Designing a nanobody against a Paenibacillus DUF2383 protein

How can a nanobody cover a patch of methionines and leucines while accommodating the glutamines, glutamates and lysines beside them? Greasy side chains favor burial, whereas polar ones need water or a partner. This is the problem posed by a largely helical site on the target, a DUF2383 domain-containing protein from Paenibacillus. All structures and binding outcomes here are computed, not measured.

Target sequence: MLVFMKANLEKYILFLHELKLESKDSRVRSRFKKVLVEHYQQFQEEMHELKEQHMLKNEDGSFVMRNRAMVPRDVHKLQHELQELLEEKVLIEATGERLPTLQGINQILQQCTLQLEGETADVYDELCEQFEQYTE

Starting nanobody: QWQLVESGGGLVQAGGSLRLSCTASGFNLRHYIMGWYRQTAGNEREWVAFINTDGSTNYADSVKGRFTISRDNAKNTVYLQMNSLKPEDTAVYYCAAYHPSLNFLSWGQGTPVTVSS

Modelled complex:
């Protein structure tokens, strides 16, 4: 089972997107990337709902702005709910037809020859830790 | 409760140094762009520095080369190292947390810094 924090989905998607792969591996990467993108789209909608639920609006429907930032009705309630949403987990099960895709991603990561630094290296390490169990 | 608490302000002579700290409680600052602002009496808050979630930094021209912003996500703390202080740096310094998806800024209470000539 893969476990991803919602706040981290975008960085994993971007990492996978930018991999230069031969055609067979590129299809495997795209198949798994699509799974992450679907969860990311749901997460983006949840963030939009938080904004609509918590931010003050002017009579014309625009958001109230102070210091070039939106203003919440209750900052403590917003922060609590935002914290919960950002750290909510996405669970991806390795069942049936998905298992070959996860095994393929593991092979792609193990064969990766990128020179990595900074946040990109951390992203690679995190993905490797998630996928290393999916050997043939 | 959600909170940002600044510390490390005080009185210092021109040319001196101070290190400001800002500690978050009730949330993880790792998800936020963190920044420092300053305010003098009768004026709007002025942006000083920010540090992105990836650790990249940006500084106002008036403080480049003298001030350094850093973060320690394990301690849930952001720092502002202020060197070569000038009387013009005298202000109340505020820590801020910004979430770009919500375009939302949260503020600390401020810590006063006085630089005497």
């Amino acid at each position: 089972m893969l476990v991803f924090m919602k706040a981290n989905l975008e960085k994993y998607i971007l990492f996978l997107h930018e991999l230069k792969l031969e055609s067979k591996d590129s299809r495997v990467r795209s198949r798994f990337k699509k799974v992450l993108v679907e969860h990311y789209q749901q997460f983006q909608e949840e963030m939009h709902e938080l904004k609509e639920q918590h931010m003050l609006k002017n009579e014309d429907g625009s958001f109230v702005m102070r210091n070039r930032a939106m203003v919440p009705r209750d900052v403590h309630k917003l922060q609590h709910e935002l914290q919960e949403l950002l750290e909510e987990k996405v669970l991806i099960e390795a069942t049936g037809e998905r298992l070959p895709t996860l095994q393929g991603i593991n092979q792609i990561l193990q064969q990766c020859t990128l020179q990595l630094e900074g946040e990109t290296a951390d992203v690679y390490d995190e993905l490797c830790e998630q996928f290393e169990q999916y050997t043939e | 409760q959600w909170q940002l608490v600044e510390s490390g302000g005080g009185l210092v002579q021109a040319g001196g140094s101070l290190r400001l700290s800002c500690t978050a409680s009730g949330f993880n600052l790792r998800h936020y762009i963190m920044g420092w602002y300053r305010q003098t009496a009768g004026n709007e808050r002025e942006w000083v520095a920010f540090i992105n979630t990836d650790g990249s930094t940006n500084y106002a021209d008036s403080v480049k080369g003298r001030f350094t912003i850093s973060r320690d996500n394990a301690k849930n703390t952001v720092y502002l190292q202020m060197n070569s202080l000038k009387p013009e740096d005298t202000a109340v310094y505020y820590c801020a947390a910004y979430h770009p998806s919500l375009n939302f800024l949260s503020w600390g209470q401020g810590t006063p810094v006085t630089v005497s000539s």

Numbering is sequential along each chain, with no antibody scheme. Each mutant is made from and compared with the working design, the best binder so far, and its swaps are discarded unless stated otherwise.

1. Binder L102, in CDR3, rests against target M47, K51 and L82. Would you expect L to S at position 102 to push predicted affinity up or down? Down, steeply. No reliable binding arrangement emerges, probably because small, polar serine cannot fill the greasy space that leucine occupies.

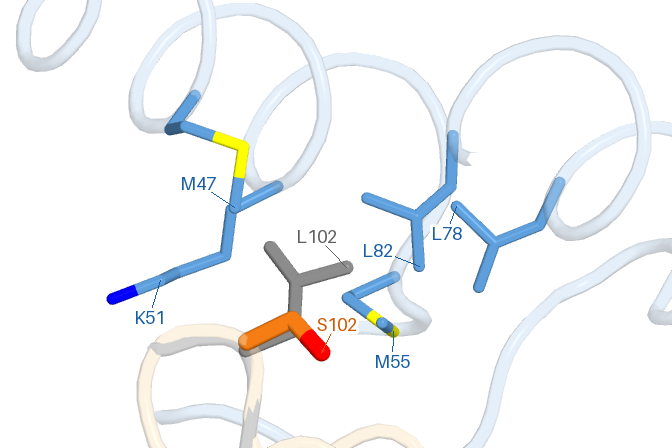
L to S at position 102, overlaid on the earlier pose near target M47, K51 and L82, with the old side chain gray, the new one orange and target residues blue. These views use one predicted model apiece and draw its polar contacts as dashes; some don't hold up in repeat predictions, and the text doesn't count them.

2. Binder D54, in CDR2, lies near the like-charged target E119, while S101, in CDR3, grazes target M47 and K51. With D to G at position 54 and S to A at position 101, is the mutant predicted to bind more tightly? No, about as tightly. Both new residues only brush those neighbors, and binder F104 loses contact with target Q79. These positions may be too peripheral to matter much.

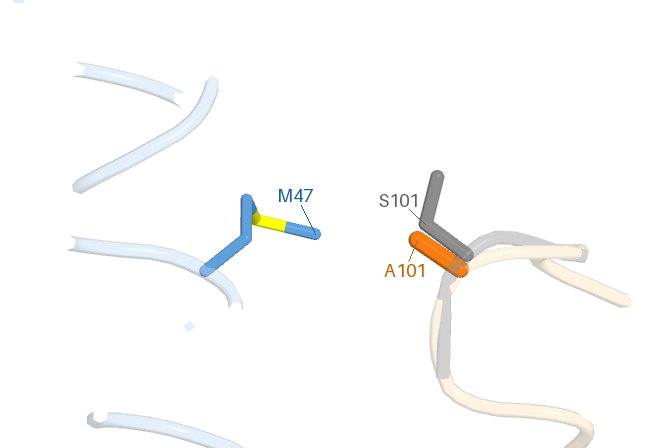
S to A at position 101, beside target M47.

3. Binder F27, in CDR1, scarcely reaches target Q83. What happens to predicted binding with F to Q at position 27? It deteriorates. Glutamine makes fuller contact with target Q83, so the contacts do not explain the loss. Perhaps the aromatic ring supports the binder's own loop.

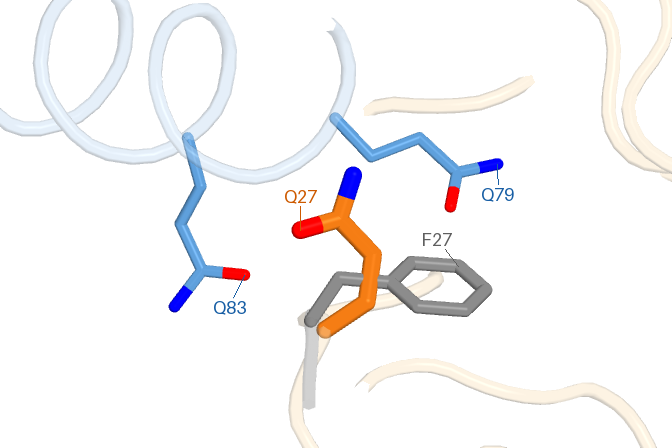
F to Q at position 27, near target Q79 and Q83.

4. Binder N28, in CDR1, hydrogen-bonds to target E87 and, through backbone, to Q83; binder L102 meets target M47, K51 and L82. Is N to P at position 28 with L to I at position 102 a predicted gain, loss or neutral change? A large loss. The complex cannot be modelled with confidence. Proline restricts the backbone and isoleucine branches close to it, so either might disturb a loop.

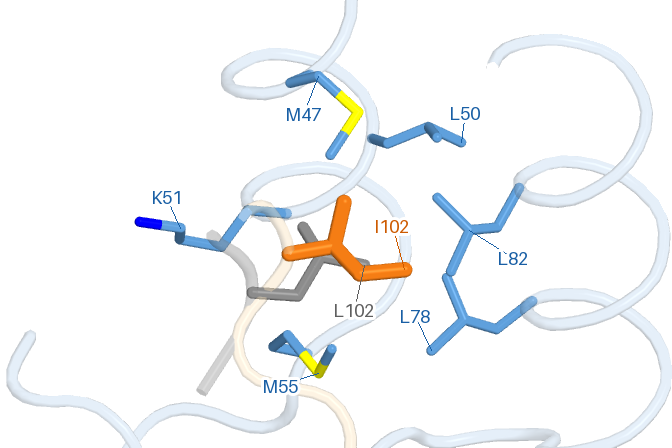
L to I at position 102, overlaid on the earlier pose among target M47, K51, L78 and L82.

5. Binder S106, in CDR3, hydrogen-bonds to target Q79. Does S to G at position 106 move computed affinity up or down? Down. Glycine makes no lasting target contact, although binder W2 gains a backbone hydrogen bond with target H76. The missing hydroxyl is a likely cause.

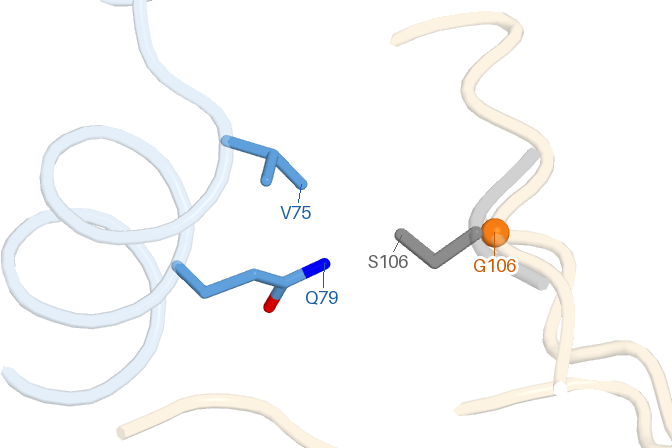
S to G at position 106, near target V75 and Q79.

6. Binder F104, in CDR3, nestles among target M55, P72, V75, L78 and Q79. Does F to Q at position 104 give tighter modelled binding? No, far weaker. The binder finds no convincing placement, suggesting that this mostly nonpolar hollow needs a broad ring, which a flexible amide cannot replace.

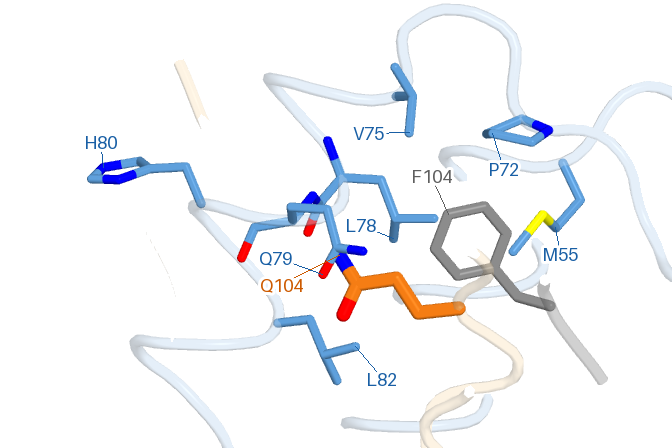
F to Q at position 104, overlaid on the earlier pose among target M55, P72, V75, L78 and Q79.

7. Binder L102 touches target M47, K51 and L82. What happens to predicted binding with L to I at position 102 alone? It improves, and the swap enters the working design. Isoleucine keeps those partners and adds target L78, while binder H31, Y32 and H99 gain contact with target A7, L86 and M47, respectively. Its branching apparently fits better, casting suspicion on the proline in mutant 4.

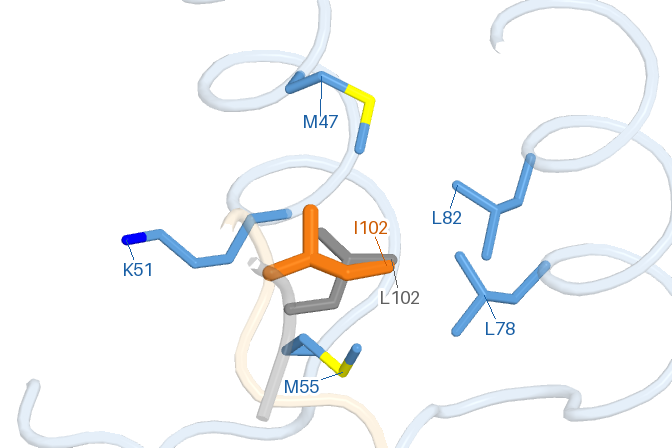
L to I at position 102, among target M47, K51, L78 and L82.

8. Binder H99, in CDR3, now lies against target M47 and L86. Would you label H to F at position 99 a gain, loss or neutral change? Roughly neutral, by prediction. Phenylalanine adds target L82, and binder N103 gains contacts with target R68 and A69, but binder Y32 loses target L86. These shifts may cancel out.

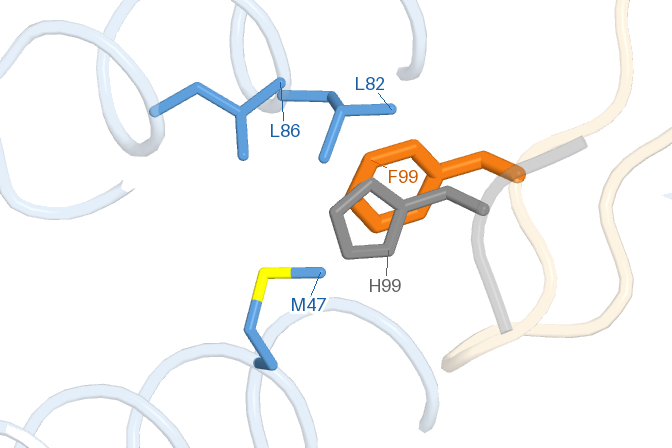
H to F at position 99, beside target M47, L82 and L86.

9. Binder F27 only skims target Q83. Which way does F to R at position 27 push predicted affinity? Far down. No dependable pose remains. Since glutamine also fares poorly, the loop plausibly needs a hydrophobic residue here and tolerates a charge even less.

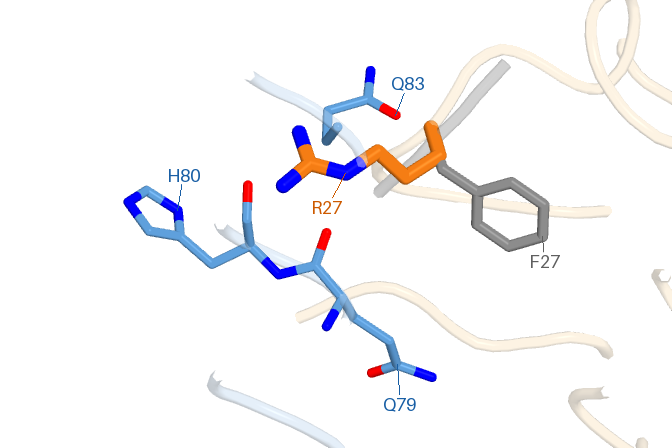
F to R at position 27, overlaid on the earlier pose near target Q79, H80 and Q83.

10. Binder N28 and S106 hydrogen-bond to target E87 and Q79, respectively. With N to K at position 28 and S to I at position 106, is binding predicted to tighten? No, it weakens. Lysine touches target E87 without a salt bridge and has a backbone hydrogen bond to target Q83; isoleucine finds no stable partner. Losing serine's bond may hurt, as in mutant 5, but the swaps' effects cannot be separated.

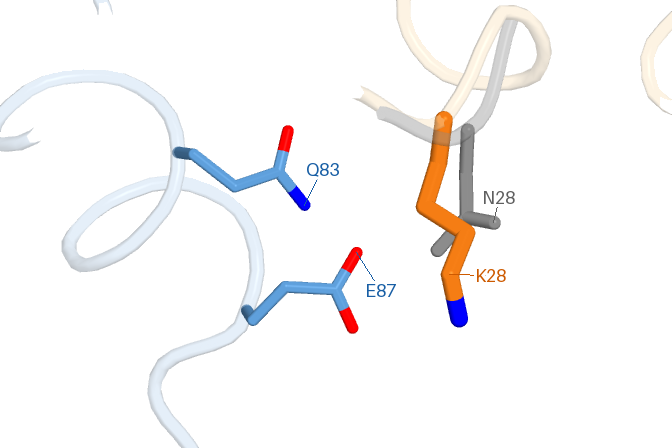
N to K at position 28, beside target Q83 and E87.

11. Binder H99 contacts target M47 and L86. What becomes of modelled binding with H to Q at position 99? It improves, and the swap is kept. Glutamine lies against target M47 and L82, while binder H31 reaches target M5 and binder N103 reaches target A69. A slimmer, flexible side chain may let neighboring residues settle better than a ring does.

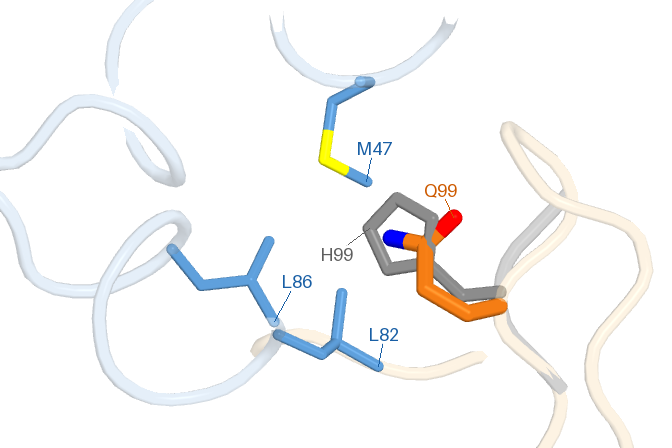
H to Q at position 99, beside target M47, L82 and L86.

12. Binder H31, in CDR1, touches target M5 and A7, and binder F104 meets target M55, V75, L78, Q79 and L82. Is H to N at position 31 with F to Y at position 104 a gain, loss or neutral change? A predicted gain, and both swaps carry forward. Asparagine retains target A7; tyrosine sits among target M55, P72, L78 and Q79, hydrogen-bonding to Q79. A ring with a polar tip plausibly suits this hollow, though neither swap can take sole credit.

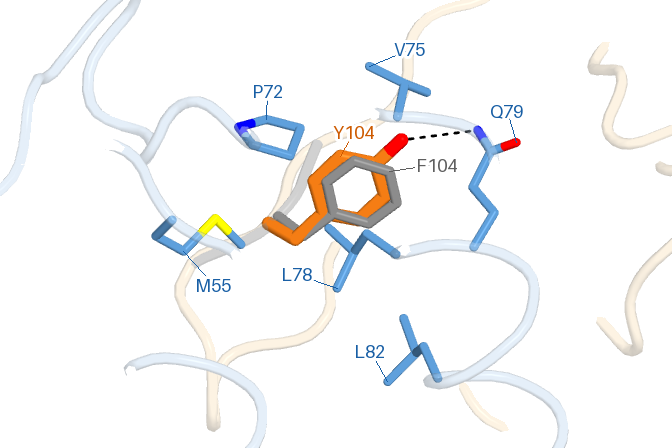
F to Y at position 104, among target M55, P72, L78 and Q79.

13. Binder G55, in CDR2, grazes target E119, while binder I102 sits among target M47, K51, M55, L78 and L82. Do G to Y at position 55 and I to D at position 102 send computed affinity up or down? Sharply down. No credible complex emerges. Burying a carboxylate among greasy residues is probably costly, although the bulky tyrosine could contribute.

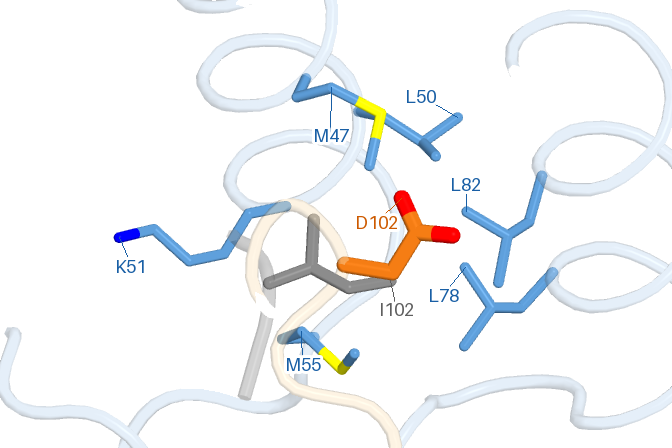
I to D at position 102, overlaid on the earlier pose among target M47, K51, M55, L78 and L82.

14. Binder N28 now only brushes target Q83. With N to P at position 28 alone, is the mutant predicted to bind more tightly? No, less tightly. Proline skims target Q83 and E87, and binder R30 loses its salt bridge to target E119. A stiffened CDR1 may misplace that arginine.

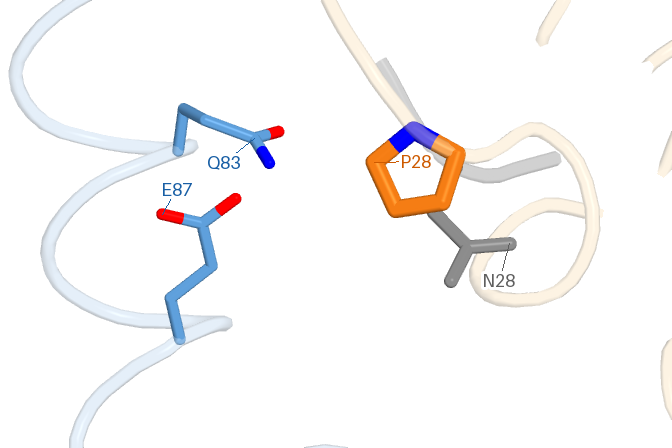
N to P at position 28, near target Q83 and E87.

15. Binder Q99 rests against target M47 and L82. What happens to predicted binding with Q to W at position 99? It deteriorates greatly. Tryptophan reaches target A7, F43, M47 and L86, and new framework contacts appear, but binder I102 loses target L78 and binder R30 loses its bridge to target E119. The large ring probably levers the binder out of place.

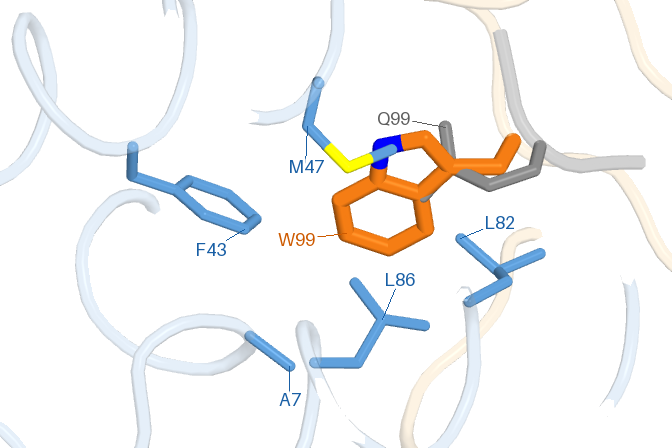
Q to W at position 99, among target A7, F43, M47, L82 and L86.

16. Binder N28 grazes target Q83, while R30, also in CDR1, forms salt bridges with target E119 and E126 near the like-charged target K11. Is N to E at position 28 with R to M at position 30 a gain, loss or neutral change? A large predicted loss. Neither new residue holds a target contact, and binder N31 loses target A7. The missing salt bridges are a likely cause, though the arginine swap is not isolated.

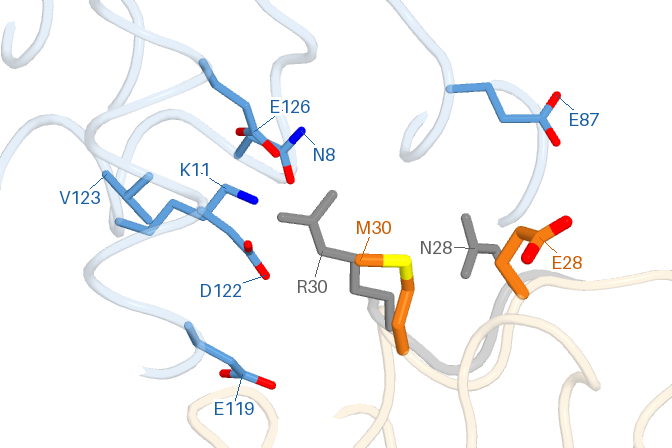
R to M at position 30 and N to E at position 28, with target K11, E87, E119 and E126.

The best design overall is mutant 12, carrying N31, Q99, I102 and Y104. Its interface is confidently modelled, and its predicted binding is far better than the starting nanobody's.

Final sequence: QWQLVESGGGLVQAGGSLRLSCTASGFNLRNYIMGWYRQTAGNEREWVAFINTDGSTNYADSVKGRFTISRDNAKNTVYLQMNSLKPEDTAVYYCAAYQPSINYLSWGQGTPVTVSS

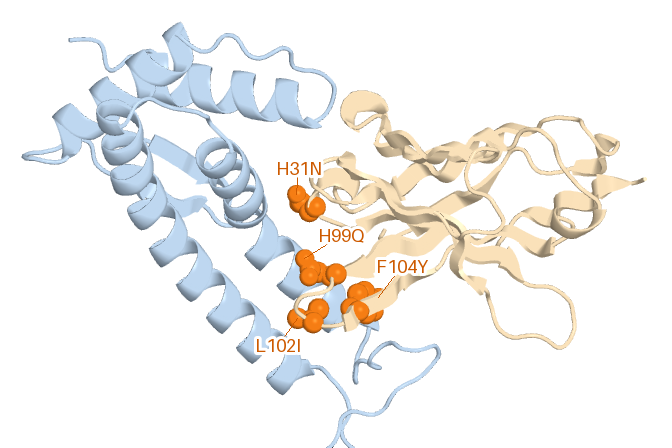
The final complex, with the target pale blue, the binder pale orange and side chains that differ from the start as orange spheres.

The predictions favor a binder anchored by CDR3: hydrophobic isoleucine at 102 against the target's methionines and leucines, an aromatic ring at 104, slender glutamine at 99, and serine retained at 106. Binder N103 adds a backbone hydrogen bond to target M70. In CDR1, they favor keeping F27 and N28, and probably a positive R30 facing target E119 and E126. Binder N31 and Y104 are supported as a pair.

They disfavor small polar or charged residues at 102, loss of the ring at 27 or 104, proline at 28 and tryptophan at 99. Extra contact appears useful only when it leaves the existing anchors seated.